# Side-chain swaps in a minibinder against a stress-response A/B barrel protein

The target was a stress-response A/B barrel domain-containing protein from Mesangiospermae.

Target sequence: MAEAKGAVVKHVLLAKFKDGVSPETIEELIKGYANLVNLIEPMKAFHWGEDVSIENLHQGYTHIFESTFETKEAVAEYIAHPAHVEFATIFLGSLDKALVIDYKPTSVSL

Starting binder sequence: SLKERHLRILRAMFMILHEQVMEAIEGGLGDPEDRRYAQLLMRAMRNMIAAAEKRNLDKRVIDELKRMLKKAEEEFNAQ

Predicted structure:
């Protein structure tokens, strides 16, 4: 019954940066993350944001990073890509904590 | 040091992928999708070793990772 529209996979990272990471460094890290779109063909899109929630349910996460892929296999290709491996080493080292969810958007027809 | 931190992170990522590969092998690899996925994970593990070598990180740890990958590949191919 449920029909997938625009068969994509979203790779979502929630993060909190370590206290010692400066705003300037965070900006550089995010630019590097975004640049992976230019280096890694399966990575089709990238968006990020800071938490602006008012319910205080963020559990300490301050940033969200969303990448778009066409398939689960494309995500695996991204994970395996040398540019991702090198960047992830630096990026994850700057985080106090991270949570990753990969999901296929599903529409509900009413 | 920065090198020690980078190696620690690479090793942690490697160990997670290694466990996923070994679980897939233990499950029998009957599904072609499972075989393809395991192959991609092993490629990621190889790229992590290459990244560690490029940065001249601790050779003893790199050799450990190489031994683990080689064994995973041997078990994968024995299926």
């Amino acid at each position: 019954m449920a029909e997938a529209k625009g068969a994509v996979v979203k790779h979502v990272l929630l993060a909190k940066f370590k206290d010692g990471v400066s705003p300037e460094t965070i900006e550089e890290l995010i630019k590097g993350y975004a640049n992976l779109v230019n280096l890694i063909e399966p990575m089709k899109a990238f968006h990020w944001g800071e938490d602006v929630s008012i319910e205080n349910l963020h559990q300490g996460y301050t940033h969200i990073f969303e990448s778009t892929f066409e398939t689960k296999e494309a995500v695996a290709e991204y994970i395996a890509h040398p540019a991702h491996v090198e960047f992830a080493t630096i990026f994850l080292g700057s985080l106090d904590k991270a949570l990753v969810i990969d999901y296929k958007p599903t529409s509900v027809s009413l | 040091s920065l090198k020690e931190r980078h190696l620690r992170i690479l090793r942690a990522m490697f160990m997670i992928l290694h466990e996923q590969v070994m679980e897939a092998i233990e499950g029998g690899l009957g599904d072609p999708e499972d075989r393809r996925y395991a192959q991609l994970l092993m490629r990621a593990m190889r790229n992590m070793i290459a990244a560690a070598e490029k940065r001249n990180l601790d050779k003893r740890v790199i050799d450990e990772l190489k031994r683990m990958l080689k064994k995973a590949e041997e078990e994968f191919n024995a299926q």

All structures and effects on binding described here were inferred by computation, and none was measured.

## Round 1: A44M

With A44M, in helix 2, the binder scored far below the starting design. A44 had rested against target I79 and A80, whereas the variant could not be placed reliably on the target. The longer methionine probably did not fit a space suited to a methyl group.

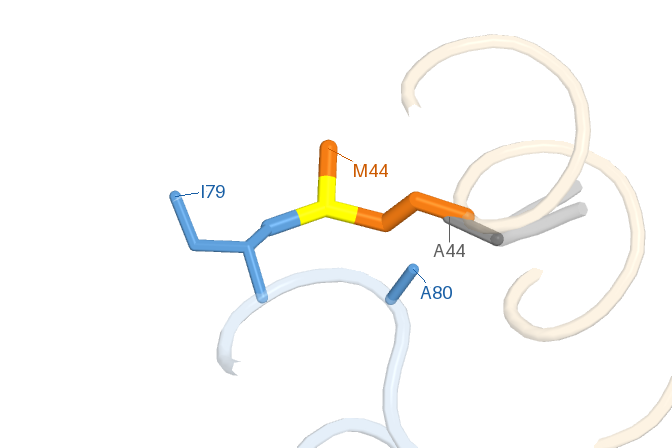
A44M beside target I79 and A80, with the old side chain in gray, the new one in orange and target residues in blue. Dashes in these pictures mark polar contacts in a single prediction; a bond that most other predictions lack is treated as absent in the text.

## Round 2: R36D/R43K/R55E

The helix 2 swaps R36D/R43K/R55E made binding far less likely, by the model. Binder R36 and R55 had formed salt bridges with target E77 and E86, respectively, and R43 had grazed target A80. No dependable complex emerged for the variant. Acidic side chains facing glutamates plausibly caused repulsion, although the individual effects were not separated.

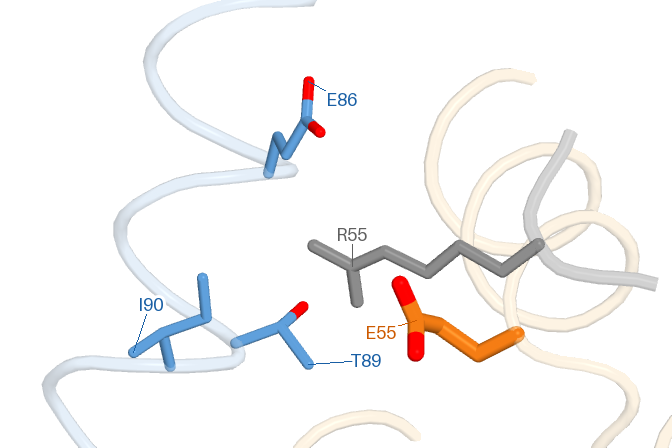
R55E with target E86, T89 and I90.

## Round 3: R55M

R55M, in helix 2, scored above the starting design and became the parent. Methionine gave up the salt bridge to target E86 and lay against target T89. Binder M13 also reached T89 and binder N47 met target P82, while binder A44 lost target I79. Added nonpolar contact around the threonine may have offset the lost charge pair.

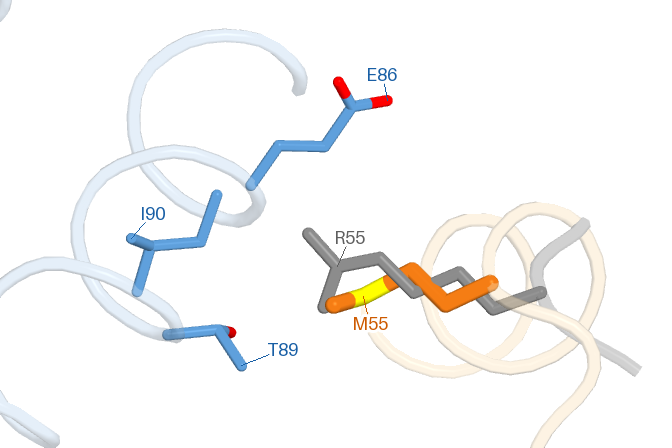
R55M near target E86, T89 and I90.

## Round 4: R43K

R43K, in helix 2, scored about level with the parent and was not kept. In this parent, R43 formed a salt bridge with target E77, whereas lysine only brushed target A80. That bridge apparently contributed little.

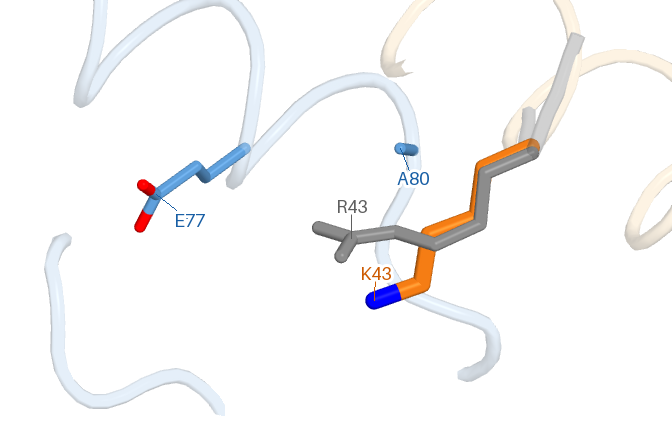
R43K alongside target E77 and A80.

## Round 5: Y37I

Y37I, in helix 2, was far more likely to bind, by the model, and was carried forward with R55M. The tyrosine had held no stable contact in the parent, but isoleucine settled against target K72 and A76. Binder L17 and A44 gained contact with target I79, and binder R36 paired with target E73.

Binder E33 was no longer close to the like-charged E73, while binder R43 lost its bridge to target E77 and binder N47 left target P82. The compact, branched side chain may have let both helices seat more closely.

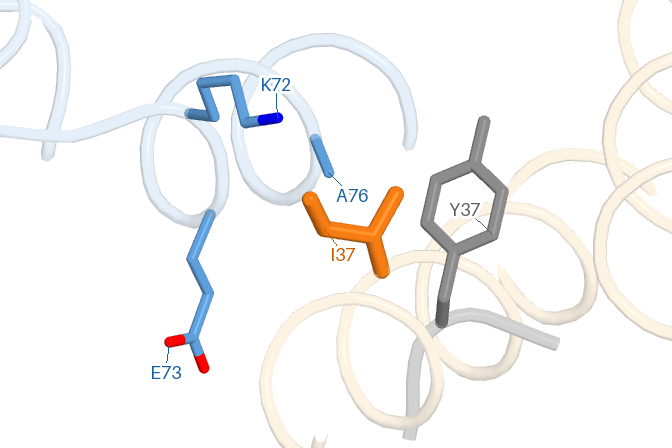
Y37I with target K72, E73 and A76.

## Round 6: M48W

M48W, in helix 2, scored far below the new parent. Tryptophan kept methionine's contact with target V85 and added target A88. However, binder L10, M13 and L17 in helix 1 lost target T89, A88 and I79, respectively. The bulky ring seems to have made its contact at the neighbouring helix's expense.

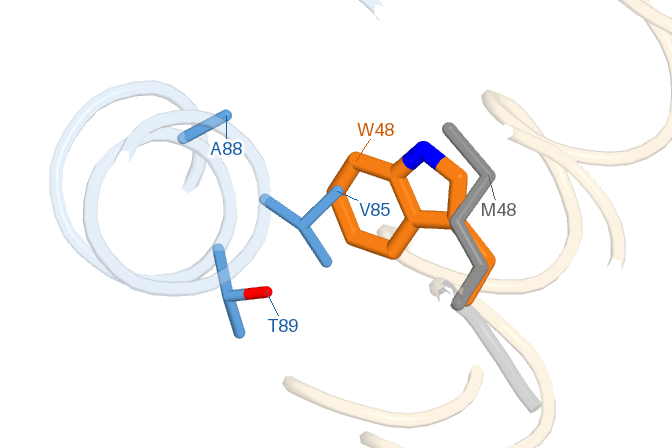
M48W beside target V85, A88 and T89.

## Round 7: R5K/E33L/I37M

Combining R5K in helix 1 with E33L/I37M in helix 2 left the design far less likely to bind, by the model. Binder K5 stayed near the like-charged target K18 but hydrogen-bonded to the backbone of target G93, and binder L33 leaned on target E73. Binder M37 kept target A76 but exchanged K72 for E73, and binder L17 lost target I79. Poorer seating without isoleucine was one possible cause, though no swap was isolated.

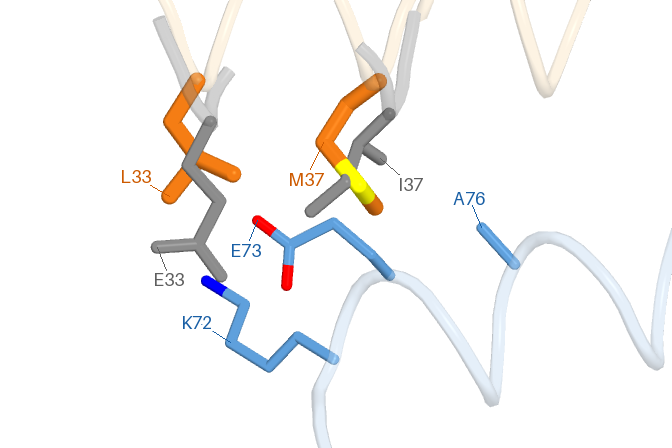
I37M and E33L with target K72, E73 and A76.

## Round 8: R5A/L10Q/L40P

The R5A/L10Q/L40P variant scored far below the parent. In helix 1, A5 removed the positive charge near target K18, and Q10 still touched target T89. In helix 2, P40 retained target A76 and E77 but lost E73. Binder D34 and L41 gained contacts, while a salt bridge from binder K54 to target E86 disappeared. Proline may have distorted the helix, and polar glutamine may have added to the cost.

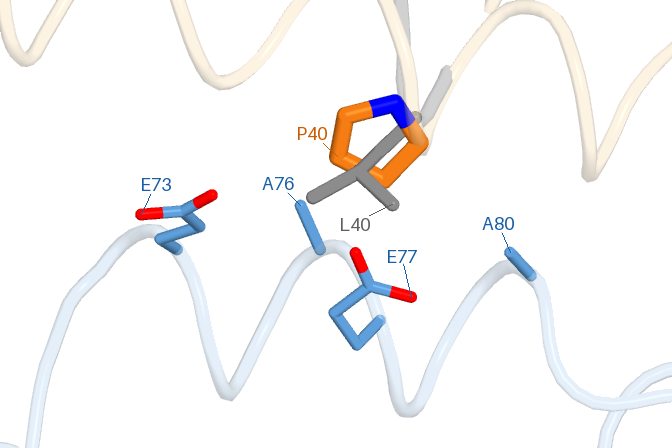
L40P among target E73, A76, E77 and A80.

## Round 9: D63A

D63A, in helix 3, left the modelled likelihood of binding essentially unchanged, and the parent was retained. Neither side chain made a lasting contact with the target. Binder I37 lost its contact with target A76, which suggested that this contact could lapse at little cost.

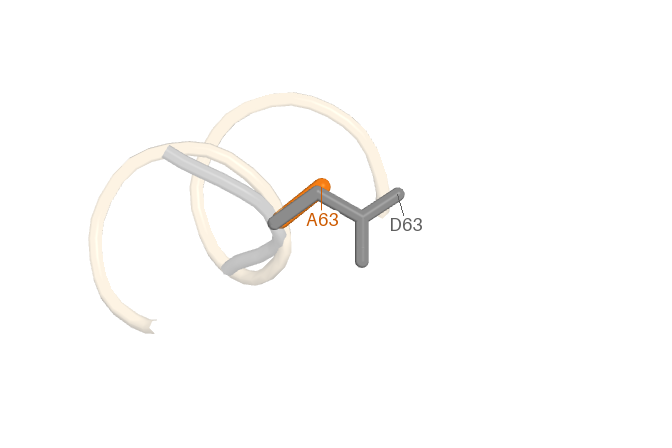
D63A, with no target residue near enough to be drawn.

## Round 10: R5K/L10F/R43L

R5K/L10F/R43L, spanning helices 1 and 2, scored below the parent. Binder K5 again bonded to the backbone of target G93 while remaining near target K18. Binder F10 and L43 preserved the contacts with target T89 and A80, respectively, but binder K54 lost its bridge to target E86. These modest changes did not clearly explain the decline.

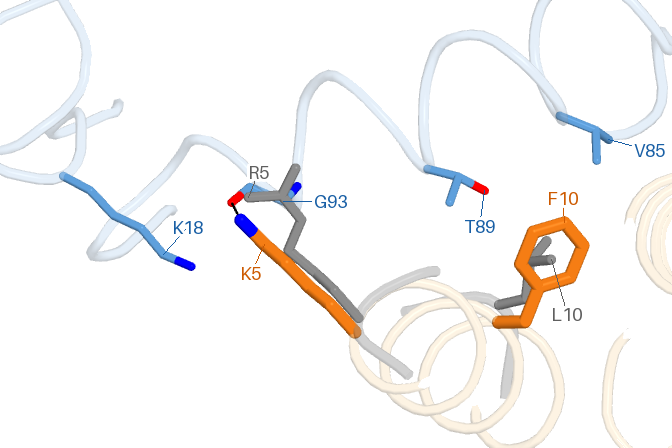
R5K and L10F with target K18, V85, T89 and G93.

## Round 11: N47Q

By the model, N47Q in helix 2 made the design less likely to bind. Asparagine had hydrogen-bonded to the backbone of target A80. Glutamine instead lay against target P82, and binder I37 lost target A76. The extra methylene probably carried the amide past the position needed for the hydrogen bond.

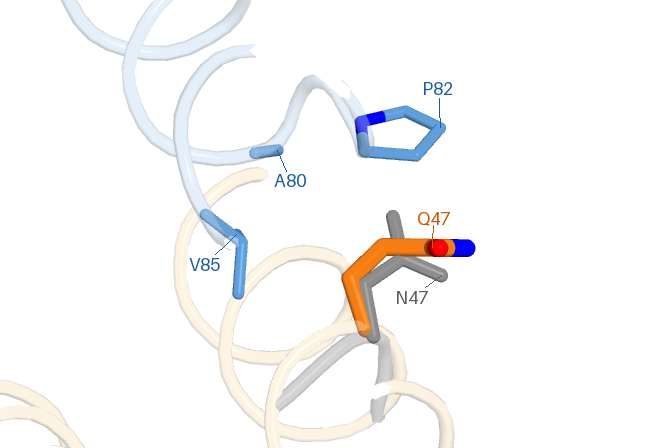
N47Q near target A80, P82 and V85.

## Round 12: L40K/R43K/K54G

The helix 2 combination L40K/R43K/K54G scored on a par with the parent and was not adopted. Binder K40 kept leucine's contacts with target E73, A76 and E77 and added a salt bridge to E73, while binder K43 stayed against target A80. Binder G54 gave up the bridge to target E86, and binder I37 lost A76. Lysine's aliphatic stem may have stood in for leucine, though gains and losses could also have cancelled.

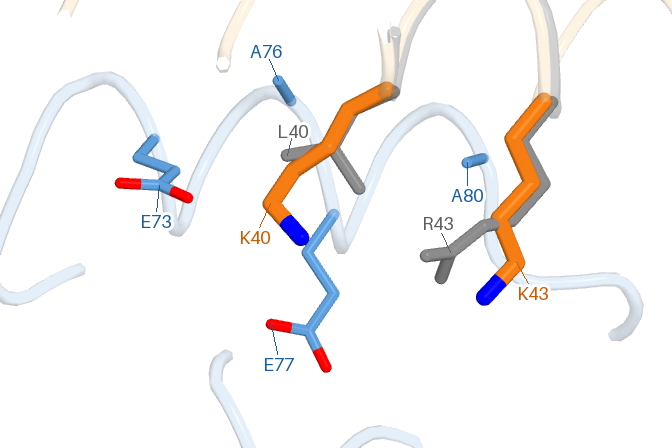
L40K and R43K with target E73, A76, E77 and A80.

## Round 13: L10V/L17Q/I37L

With L10V/L17Q in helix 1 and I37L in helix 2, the design scored far below the parent. Binder V10 still met target T89, but binder Q17 only skimmed target I79, and binder L37 hardly reached target A76. Binder M13 lost target A88 and L92, and binder L40 lost A76. Nonpolar packing appeared to loosen along both helices, although no single swap could be blamed.

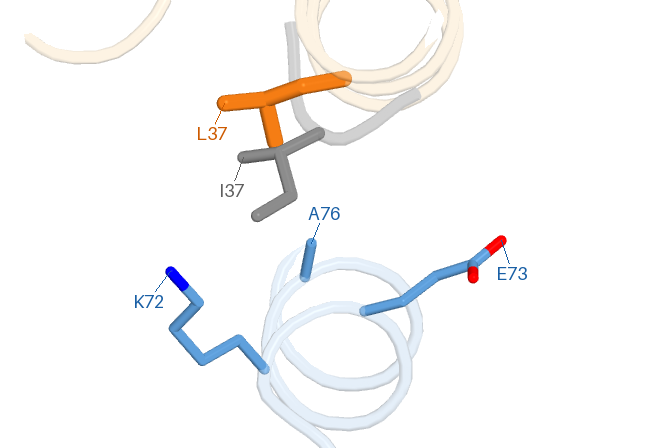
I37L beside target K72, E73 and A76.

## Round 14: A24L/R43K/A51V

A24L/R43K/A51V was less likely to bind than the parent, by the model. Position 24, in helix 1, remained outside the interface. In helix 2, V51 pressed against target V85 and E86, where alanine had only grazed V85. Binder K43 made scant contact with target A80, and binder I37 lost target K72 and A76. Extra bulk at position 51 may have tilted the helix, but that swap was not tested alone.

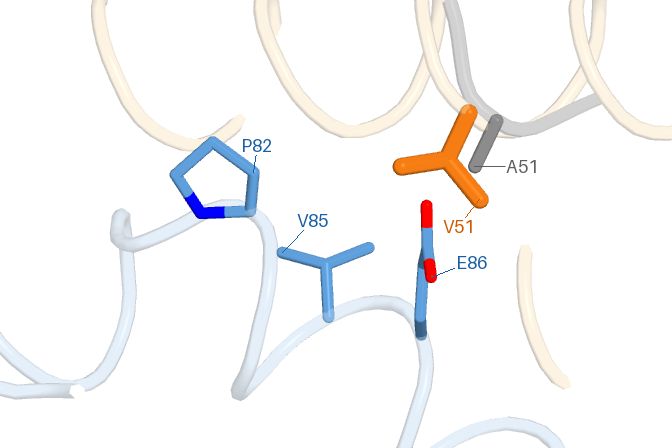
A51V with target P82, V85 and E86.

## Round 15: L10D/E33P/L40M

L10D/E33P/L40M scored far below the parent, and its placement on the target was uncertain. Binder L10 had covered target T89, binder E33 had lightly touched target K72 and E73, and binder L40 had spanned target E73, A76 and E77. A buried charge on helix 1, a proline in helix 2 or altered packing at position 40 could each have contributed.

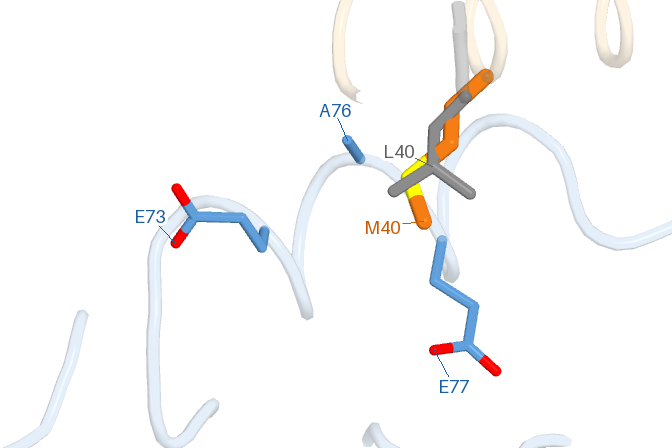
L40M near target E73, A76 and E77.

## Round 16: R43K/M48I/M55R

The helix 2 swaps R43K/M48I/M55R scored above the parent and were kept. Binder K43 and I48 maintained the contacts with target A80 and V85, respectively. Binder M55 had only brushed target T89 in this parent, and the restored arginine took over from binder K54 in pairing with target E86. Either that bridge or a better fit of isoleucine may have helped. R43K alone had been neutral in an earlier parent, but the gain could not be assigned to one swap.

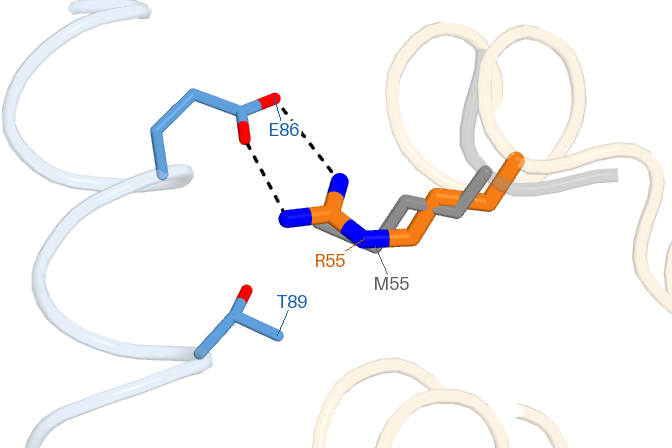
M55R with target E86 and T89.

## Final design and predicted preferences

The round 16 variant was the best overall and scored far above the start, from which it differed by Y37I/R43K/M48I. Its interface was predicted with confidence.

Final binder sequence: SLKERHLRILRAMFMILHEQVMEAIEGGLGDPEDRRIAQLLMKAMRNIIAAAEKRNLDKRVIDELKRMLKKAEEEFNAQ

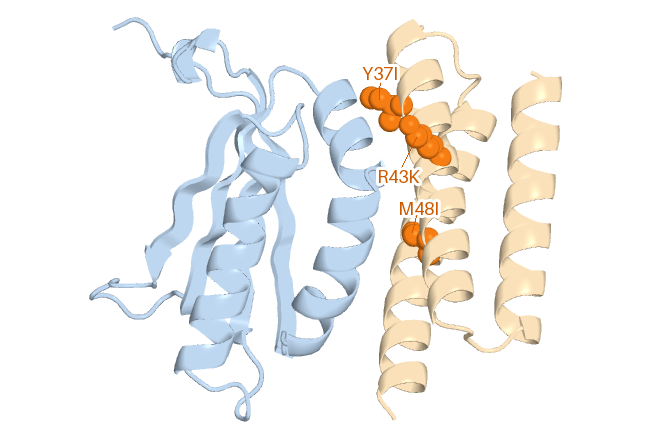
The whole final complex, with the target in pale blue, the binder in pale orange and the Y37I/R43K/M48I side chains as orange spheres.

The predictions favored a nonpolar face built from two binder helices. On helix 1, H6, I9, L10 and M13 covered the target patch of A88, T89 and L92, and L17 reached target I79. On helix 2, isoleucine at position 37, against target K72 and A76, gave the clearest single gain. The favored face also had a small alanine at 44 against target I79 and A80, a medium-sized nonpolar residue at 48 against target V85, and asparagine at 47 for the backbone of target A80.

Around this core, the best design paired binder R36 and R55 with target E73 and E86, although methionine at 55 had outscored arginine in the starting background. Binder position 40 suited leucine and tolerated lysine in one combination, while position 43 accepted arginine or lysine.

The predictions disfavored more bulk at binder positions 44 and 48 and a longer amide at 47. On the weaker evidence of combined swaps, they also disfavored acidic residues facing the target's glutamates, polar residues at 10 and 17, leucine or methionine at 37, and proline in helix 2.